Researcher: The target is primosomal replication protein N from Pseudomonadota, with this sequence: MRGGSDNKLILAGEIVSLDPVRYSPAGIPIAKAILRHESRQSGQIMQCELMIAAQGENAEMLEKFKPGARIRVAGPITRASQNNRNLLMWIEHLTEE

The starting minibinder is: SKYEKFPMIATEKEYEELKKKDPKLFKKRVKEAKENYGKEWEKMAKYLFLFNIFKKNYVKKGVKPSDISWEKKGENLEDDEIVFIIYVKKKQ

The two are predicted to dock like this:
């Protein structure tokens, strides 16, 4: 049974765009990208684009990909910013397809 | 190039938290901003403070303070993001 604080998404897709790596004031690398998912679920085509972000080792891994690369990501989602209700995943786990 | 480039990003929330952790550094950067940037001092104090948070780590590693500089450059993707670029001179 999951608790009331569950927040995990697993998504695979193609990197559409990848921002240049930036650094926090503490010197931690931060990378952001747009991931496009397309699949067939029970005969239906499912499509979405999700902003994904990573820090630390996951950011170093993410920055090495190019648009067109396929990856699988997992982590919690949140709003992109206080003034932007679009969703963003903070990557906890990233693997190359 | 003779410089390593560090595009920087912080959120407004992260900035406020860092101010609480190092209020003496923040006060010092406010004074510096007022002395150097006139009417824009309030905006510039934010950048000077975040720059000096980053700079302290490199100075601890032995990099000369004069070999580290910054400029207000880059586009933020979200309106709560603070972006700029830090330059660190490479060792010879």
């Amino acid at each position: 049974m999951r608790g009331g604080s569950d927040n995990k998404l697993i998504l695979a897709g193609e990197i559409v765009s990848l921002d240049p790596v930036r650094y926090s004031p503490a010197g931690i690398p931060i990378a952001k990208a747009i991931l496009r998912h397309e699949s067939r679920q029970s005969g239906q085509i499912m499509q979405c684009e999700l902003m994904i972000a990573a820090q630390g080792e996951n950011a170093e891994m993410l920055e090495k990909f190019k648009p067109g690369a396929r990856i699988r990501v997992a982590g919690p989602i949140t709003r992109a910013s206080q003034n932007n209700r679009n969703l963003l995943m903070w990557i906890e786990h990233l693997t190359e397809e | 190039s003779k410089y390593e480039k560090f595009p920087m990003i912080a959120t407004e929330k992260e900035y406020e938290e860092l101010k609480k952790k190092d209020p003496k550094l923040f006060k010092k950067r406010v004074k510096e901003a007022k002395e150097n940037y006139g009417k824009e001092w309030e905006k510039m104090a934010k950048y000077l403070f975040l720059f000096n948070i980053f700079k302290k780590n490199y100075v601890k590693k032995g990099v000369k303070p004069s070999d580290i500089s910054w400029e207000k450059k880059g586009e933020n993707l979200e309106d709560d993001e603070i972006v700029f670029i830090i330059y660190v001179k490479k060792k010879q």

Modeller: All the structures and effects discussed here come from computation rather than experiment.

Researcher: Is binding lost on mutating the binder's leucine 50 to phenylalanine and phenylalanine 54 to leucine?

Modeller: Yes, predicted binding declines. In the starting design, our reference, both sit on the third helix, with Leu50 against the target's Pro25 and Phe54 against its Gly27. Exchanging the ring and the branched chain may spoil that fit, but the variant has no reliable modelled pose, and neither mutation can be singled out. The reference stays.

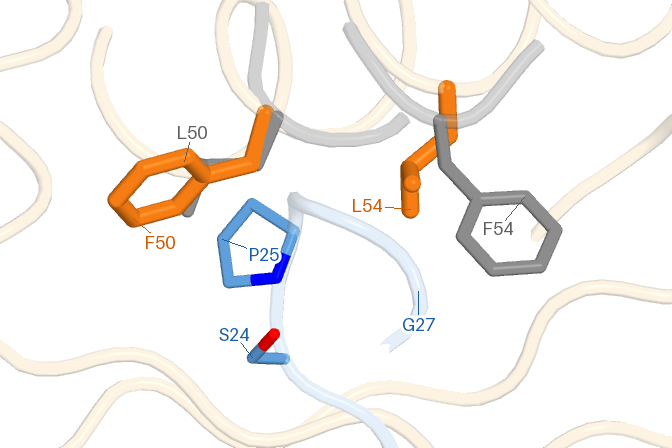
Leucine 50 to phenylalanine and phenylalanine 54 to leucine beside target Ser24, Pro25 and Gly27, with old side chains gray, new ones orange and target residues blue. Only one of the repeated predictions is pictured each time, with dashes for its possible hydrogen bonds; a bond that most other predictions lack is treated as absent in the text.

Researcher: Would you expect lysine 31 to glutamate to destabilise the complex?

Modeller: No, predicted stability stays about the same. Neither residue makes steady target contact from this spot on the binder's second helix, which probably explains why reversing the charge matters little. Elsewhere, binder Leu77 gains packing on target Arg22, while binder Phe54 leaves target Gly27. The mutation is not kept.

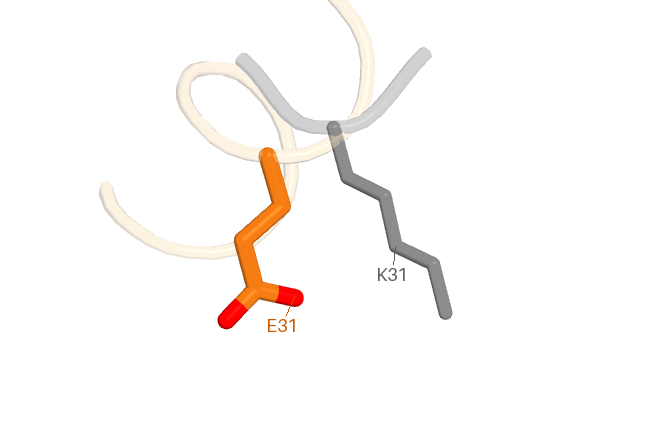
Lysine 31 to glutamate, with no target residue near enough to draw.

Researcher: Does isoleucine 53 to valine, with glutamate 78 to alanine, weaken or strengthen the grip?

Modeller: It weakens the predicted grip, and the pose becomes uncertain. Binder Ile53, on the third helix, rests on target Pro25. Binder Glu78, in a loop, lies against target Ala80, Ser81 and Asn84 and hydrogen-bonds to the latter two. Valine is smaller and alanine's side chain cannot hydrogen-bond, so either could be responsible. Both are dropped.

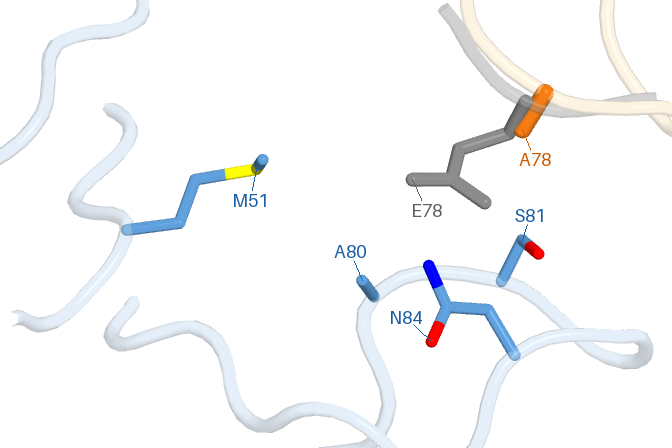
Glutamate 78 to alanine, with target Met51, Ala80, Ser81 and Asn84.

Researcher: Do aspartate 80 to glutamate and glutamate 81 to lysine do anything to binding?

Modeller: Yes, they are predicted to weaken it. The binder's loop residue Asp80 only grazes target Ser81 and Gln82, while its Glu81, on the third strand, forms a salt bridge with target Lys32. Lysine would put like charges together there. That is a plausible cost, but two residues change and the variant cannot be placed with confidence. The reference stands.

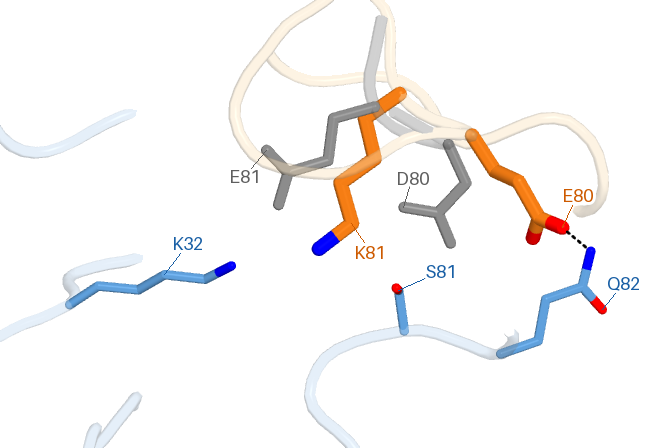
Aspartate 80 to glutamate and glutamate 81 to lysine, with target Lys32, Ser81 and Gln82.

Researcher: Is binding lost with phenylalanine 54 to tyrosine and leucine 77 to alanine?

Modeller: No, predicted binding improves. Where binder Phe54 lay on target Gly27, Tyr54 packs against target Ser24 and Pro25 and hydrogen-bonds to the backbone of Tyr23 and Ser24. Tyrosine keeps the ring and adds a hydroxyl, suiting a surface with accessible backbone groups. In the binder's loop, Leu77 only brushed target Asp19, Arg22 and Lys32, and Ala77 has no steady contact.

Binder Asn76 also gains a hydrogen bond to target Asp19, while binder Phe6 loses its packing on target Tyr23, and binder Met8 on Ser24 and Pro25. The tyrosine is an appealing explanation, though the mutations come together. This variant becomes the reference.

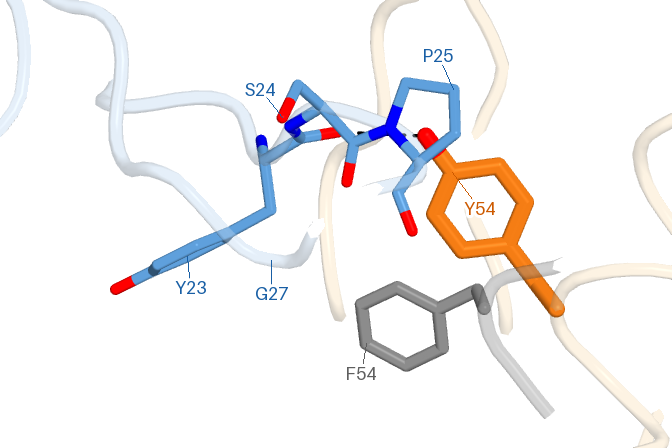
Phenylalanine 54 to tyrosine, with target Tyr23, Ser24, Pro25 and Gly27.

Researcher: Would you expect proline 7 to lysine and glutamate 75 to lysine to destabilise the complex?

Modeller: Yes, it is likely much less stable, with no dependable pose. Pro7, on the binder's first strand, packs on target Arg22 and shares a backbone hydrogen bond with target Tyr23. The backbone of binder Glu75, in the loop, hydrogen-bonds to that same arginine. Two new positive charges nearby might repel it. Neither mutation is retained.

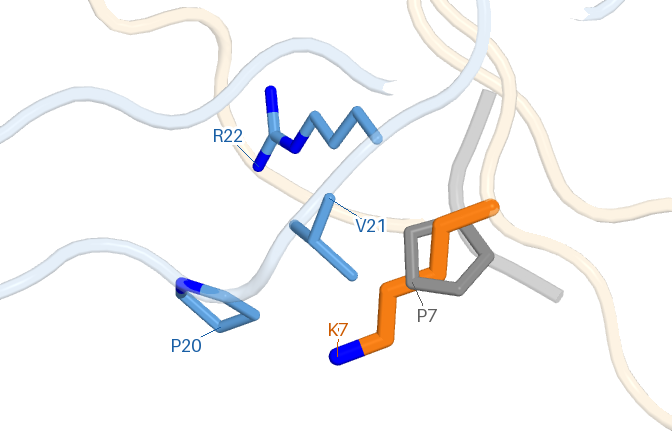
Proline 7 to lysine, with target Pro20, Val21 and Arg22.

Researcher: Does aspartate 80 to tyrosine weaken or strengthen the grip?

Modeller: It greatly weakens the predicted grip, leaving no trustworthy pose. Binder Asp80 makes only glancing contact with target Ser81 and Gln82, so its contacts don't explain the loss. Perhaps the small, charged side chain helps shape the binder's loop in a way a bulky ring cannot. Aspartate stays.

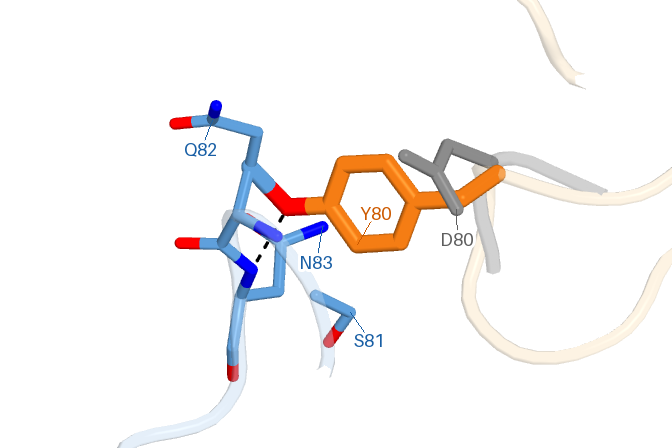
Aspartate 80 to tyrosine, with target Ser81, Gln82 and Asn83.

Researcher: Do asparagine 57 to serine and aspartate 80 to glutamate affect binding at all?

Modeller: Yes, predicted binding falls sharply, and the binder's placement is unclear. Its Asn57, on the third helix, just reaches target Pro25, and its Asp80 skims target Ser81 and Gln82. Glutamate keeps the charge but adds a carbon, so length may matter at 80, although the serine could also contribute. The reference is unchanged.

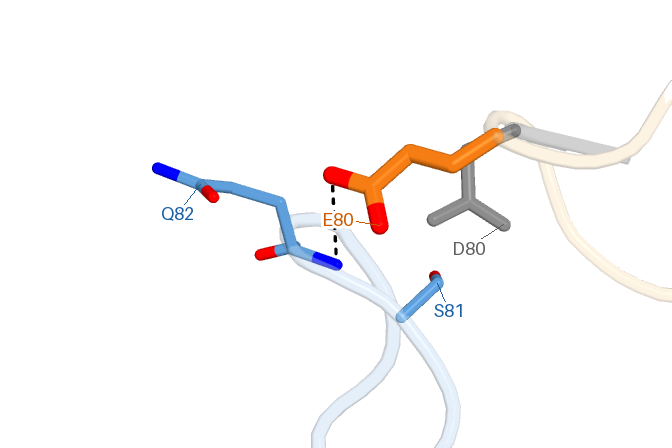
Aspartate 80 to glutamate, with target Ser81 and Gln82.

Researcher: Is binding lost with isoleucine 9 to proline and glutamate 81 to aspartate?

Modeller: Yes, the predicted decline is large, and no convincing pose emerges. Binder Ile9, on the first strand, packs on target Arg22 and Ile30 and makes a backbone hydrogen bond with target Tyr23. Proline lacks an amide hydrogen and could disrupt this strand pairing. Aspartate at binder position 81 might also fall short of target Lys32. Both are discarded.

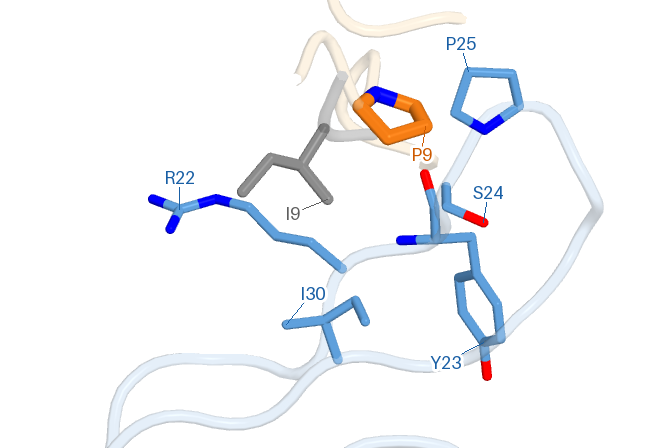
Isoleucine 9 to proline, laid onto the earlier design's pose, with target Arg22, Tyr23, Ser24, Pro25 and Ile30.

Researcher: Would you expect proline 7 to tyrosine to destabilise the complex?

Modeller: No, the complex is likely stabilised. Binder Tyr7 keeps proline's packing on target Arg22 and backbone bond with target Tyr23, and also reaches target Pro20. Aromatic rings pack well on proline and arginine, so the broader contact probably accounts for the gain, even though binder Asp79 stops packing on target Asn83. This is the new reference.

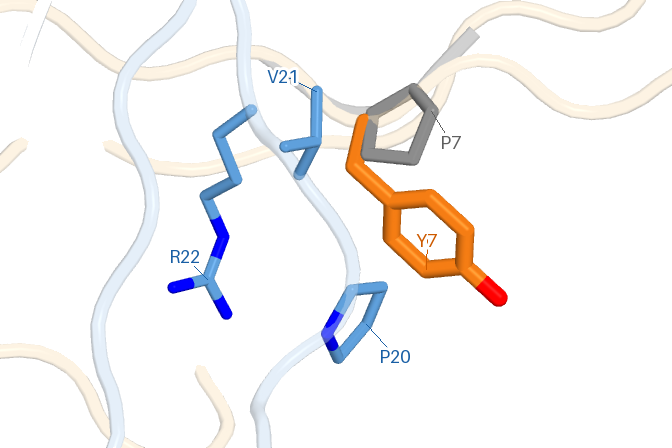
Proline 7 to tyrosine, with target Pro20, Val21 and Arg22.

Researcher: Does phenylalanine 6 to tyrosine, with aspartate 80 to leucine, loosen or tighten the grip?

Modeller: The predicted grip is far looser, and the pose is in doubt. Binder Phe6, on the first strand, has no steady target contact in the reference, and binder Asp80 only brushes target Ser81. Contacts explain little, though this is another loss that accompanies replacing the aspartate. Neither mutation is kept.

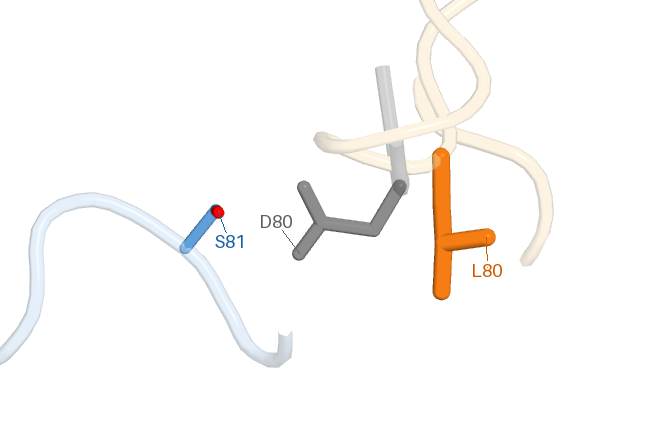
Aspartate 80 to leucine, with target Ser81.

Researcher: Does tyrosine 54 to leucine do anything to binding?

Modeller: Yes, it weakens predicted binding. Binder Leu54 still packs on target Pro25, but loses the packing on Ser24 and the hydrogen bonds to the Tyr23 and Ser24 backbone. Binder Met8 gains contact with target Tyr23, while binder Glu78 stops packing on target Asn84. This single mutation suggests that a hydrophobic side chain alone does less here than a ring bearing a hydroxyl. Tyrosine remains.

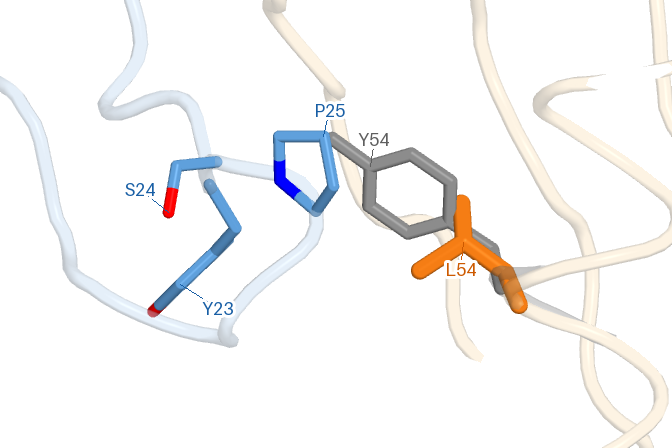
Tyrosine 54 to leucine, with target Tyr23, Ser24 and Pro25.

Researcher: Is binding lost with alanine 45 to threonine and aspartate 80 to leucine?

Modeller: Yes, predicted binding drops steeply, with no settled pose. Ala45, on the binder's third helix, has no steady target contact, and Asp80 has only its light touch on target Ser81. A branched threonine could disturb the helix, but the leucine recurring in another poor variant makes it the likelier suspect. The reference holds.

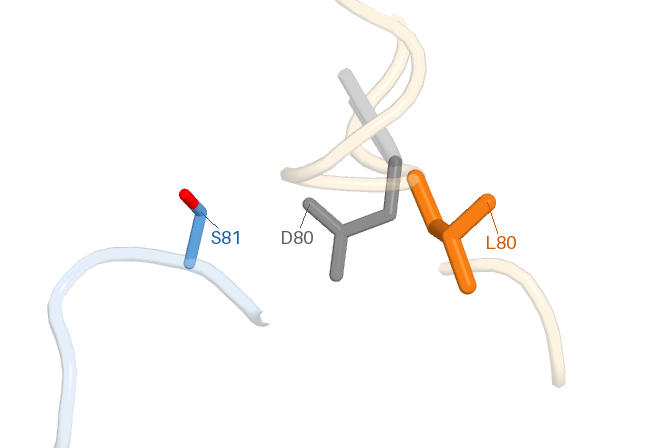
Aspartate 80 to leucine, with target Ser81.

Researcher: Would you expect aspartate 80 to leucine alone to destabilise the complex?

Modeller: Yes, it is predicted to be far less stable, again without a reliable pose. Leucine at 80 is therefore enough for a large loss without either partner mutation. The slight contact with target Ser81 hardly explains that. A role for aspartate in shaping the binder's loop would fit the tyrosine, glutamate and leucine results, but remains an inference. We keep Asp80.

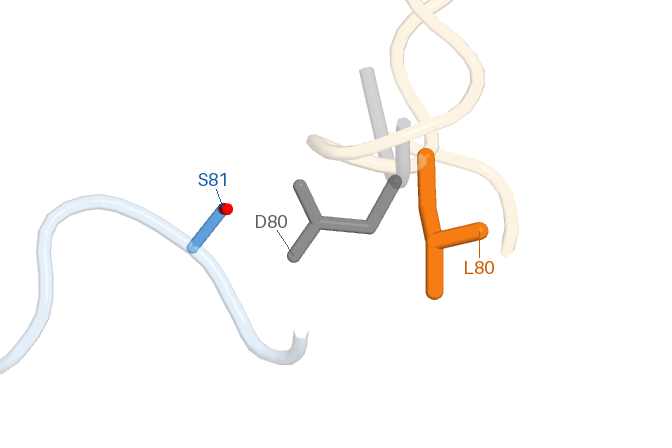
Aspartate 80 to leucine on its own, with target Ser81.

Researcher: Does isoleucine 9 to valine, with phenylalanine 84 to leucine, weaken or strengthen the grip?

Modeller: It weakens the predicted grip greatly. Binder Val9 keeps the contact with target Arg22 and the backbone bond with Tyr23, but no longer reaches Ile30. Position 84, on the binder's third strand, has no steady target contact either way, so any effect there is probably indirect.

The wider interface shifts too. Binder Tyr54 loses its bond to the target's Tyr23 backbone, and binder Glu75 and Val83 lose their contacts with target Arg22. New links, from binder Asn57 to the target's Pro25 backbone and a salt bridge from binder Glu81 to Arg22, apparently do not compensate. Neither mutation can be blamed alone, and both are dropped.

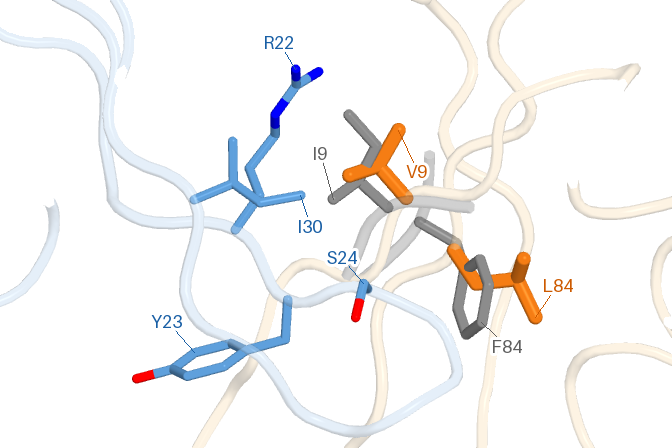
Isoleucine 9 to valine and phenylalanine 84 to leucine, with target Arg22, Tyr23, Ser24 and Ile30.

Researcher: Do tyrosine 7 to histidine and aspartate 79 to glutamate change binding at all?

Modeller: Yes, they strengthen predicted binding. Binder His7 preserves the packing on target Pro20 and Arg22 and the backbone bond with Tyr23. In the binder's loop, Asp79 hydrogen-bonded only to target Asn83. Glu79 packs on that residue and hydrogen-bonds to target Ser81 and the backbone of Gln82 and Asn83. Its extra reach may explain the gain, though neither mutation is isolated. Both enter the reference.

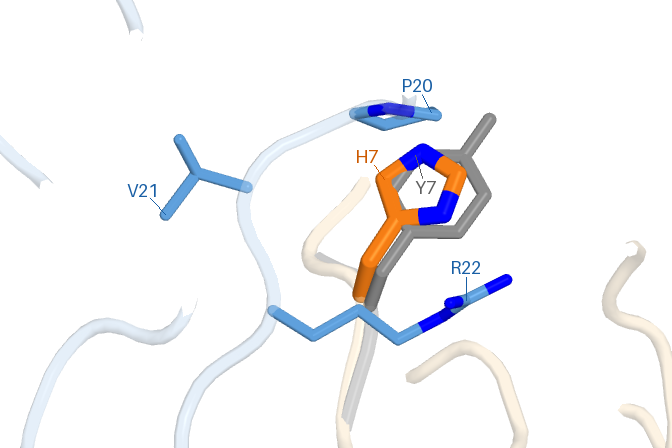
Tyrosine 7 to histidine, with target Pro20, Val21 and Arg22.

Researcher: Which design is best overall?

Modeller: This last variant, carrying His7, Tyr54, Ala77 and Glu79. It is predicted to bind far better than the start, with a confidently modelled interface. Its sequence is: SKYEKFHMIATEKEYEELKKKDPKLFKKRVKEAKENYGKEWEKMAKYLFLFNIYKKNYVKKGVKPSDISWEKKGENAEEDEIVFIIYVKKKQ

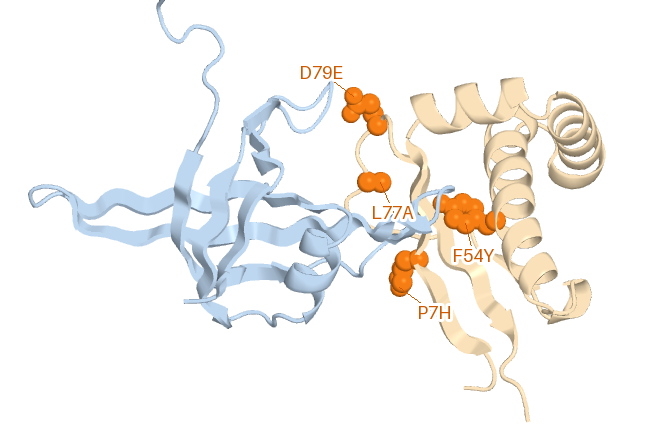
The final complex, with the target pale blue, the binder pale orange and side chains that differ from the start as orange spheres.

Researcher: What does this target want from a binder?

Modeller: The predictions favor a strand that pairs with the target's Tyr23 backbone through binder positions 7 and 9, with an aromatic ring at 7 against target Pro20 and Arg22, and isoleucine at 9 reaching Ile30. Target Pro25 takes hydrophobic packing from binder Ala10, Leu18 and Tyr54, and that tyrosine also bonds to the neighbouring target backbone.

The rest is mostly polar. Binder Glu78 and Glu79 hydrogen-bond to the target loop from Ser81 to Asn84, binder Asn76 bonds to target Asp19, and binder Glu81 pairs with target Lys32. Target Arg22 also meets the binder's Glu75 backbone and Val83.

The predictions argue against leucine at binder position 54 and against replacing Asp80, despite its slight contact. More tentatively, since these come from paired mutations, they favor avoiding lysines near target Arg22 and Lys32, proline at binder position 9, and shorter side chains at 9, 78 and 81.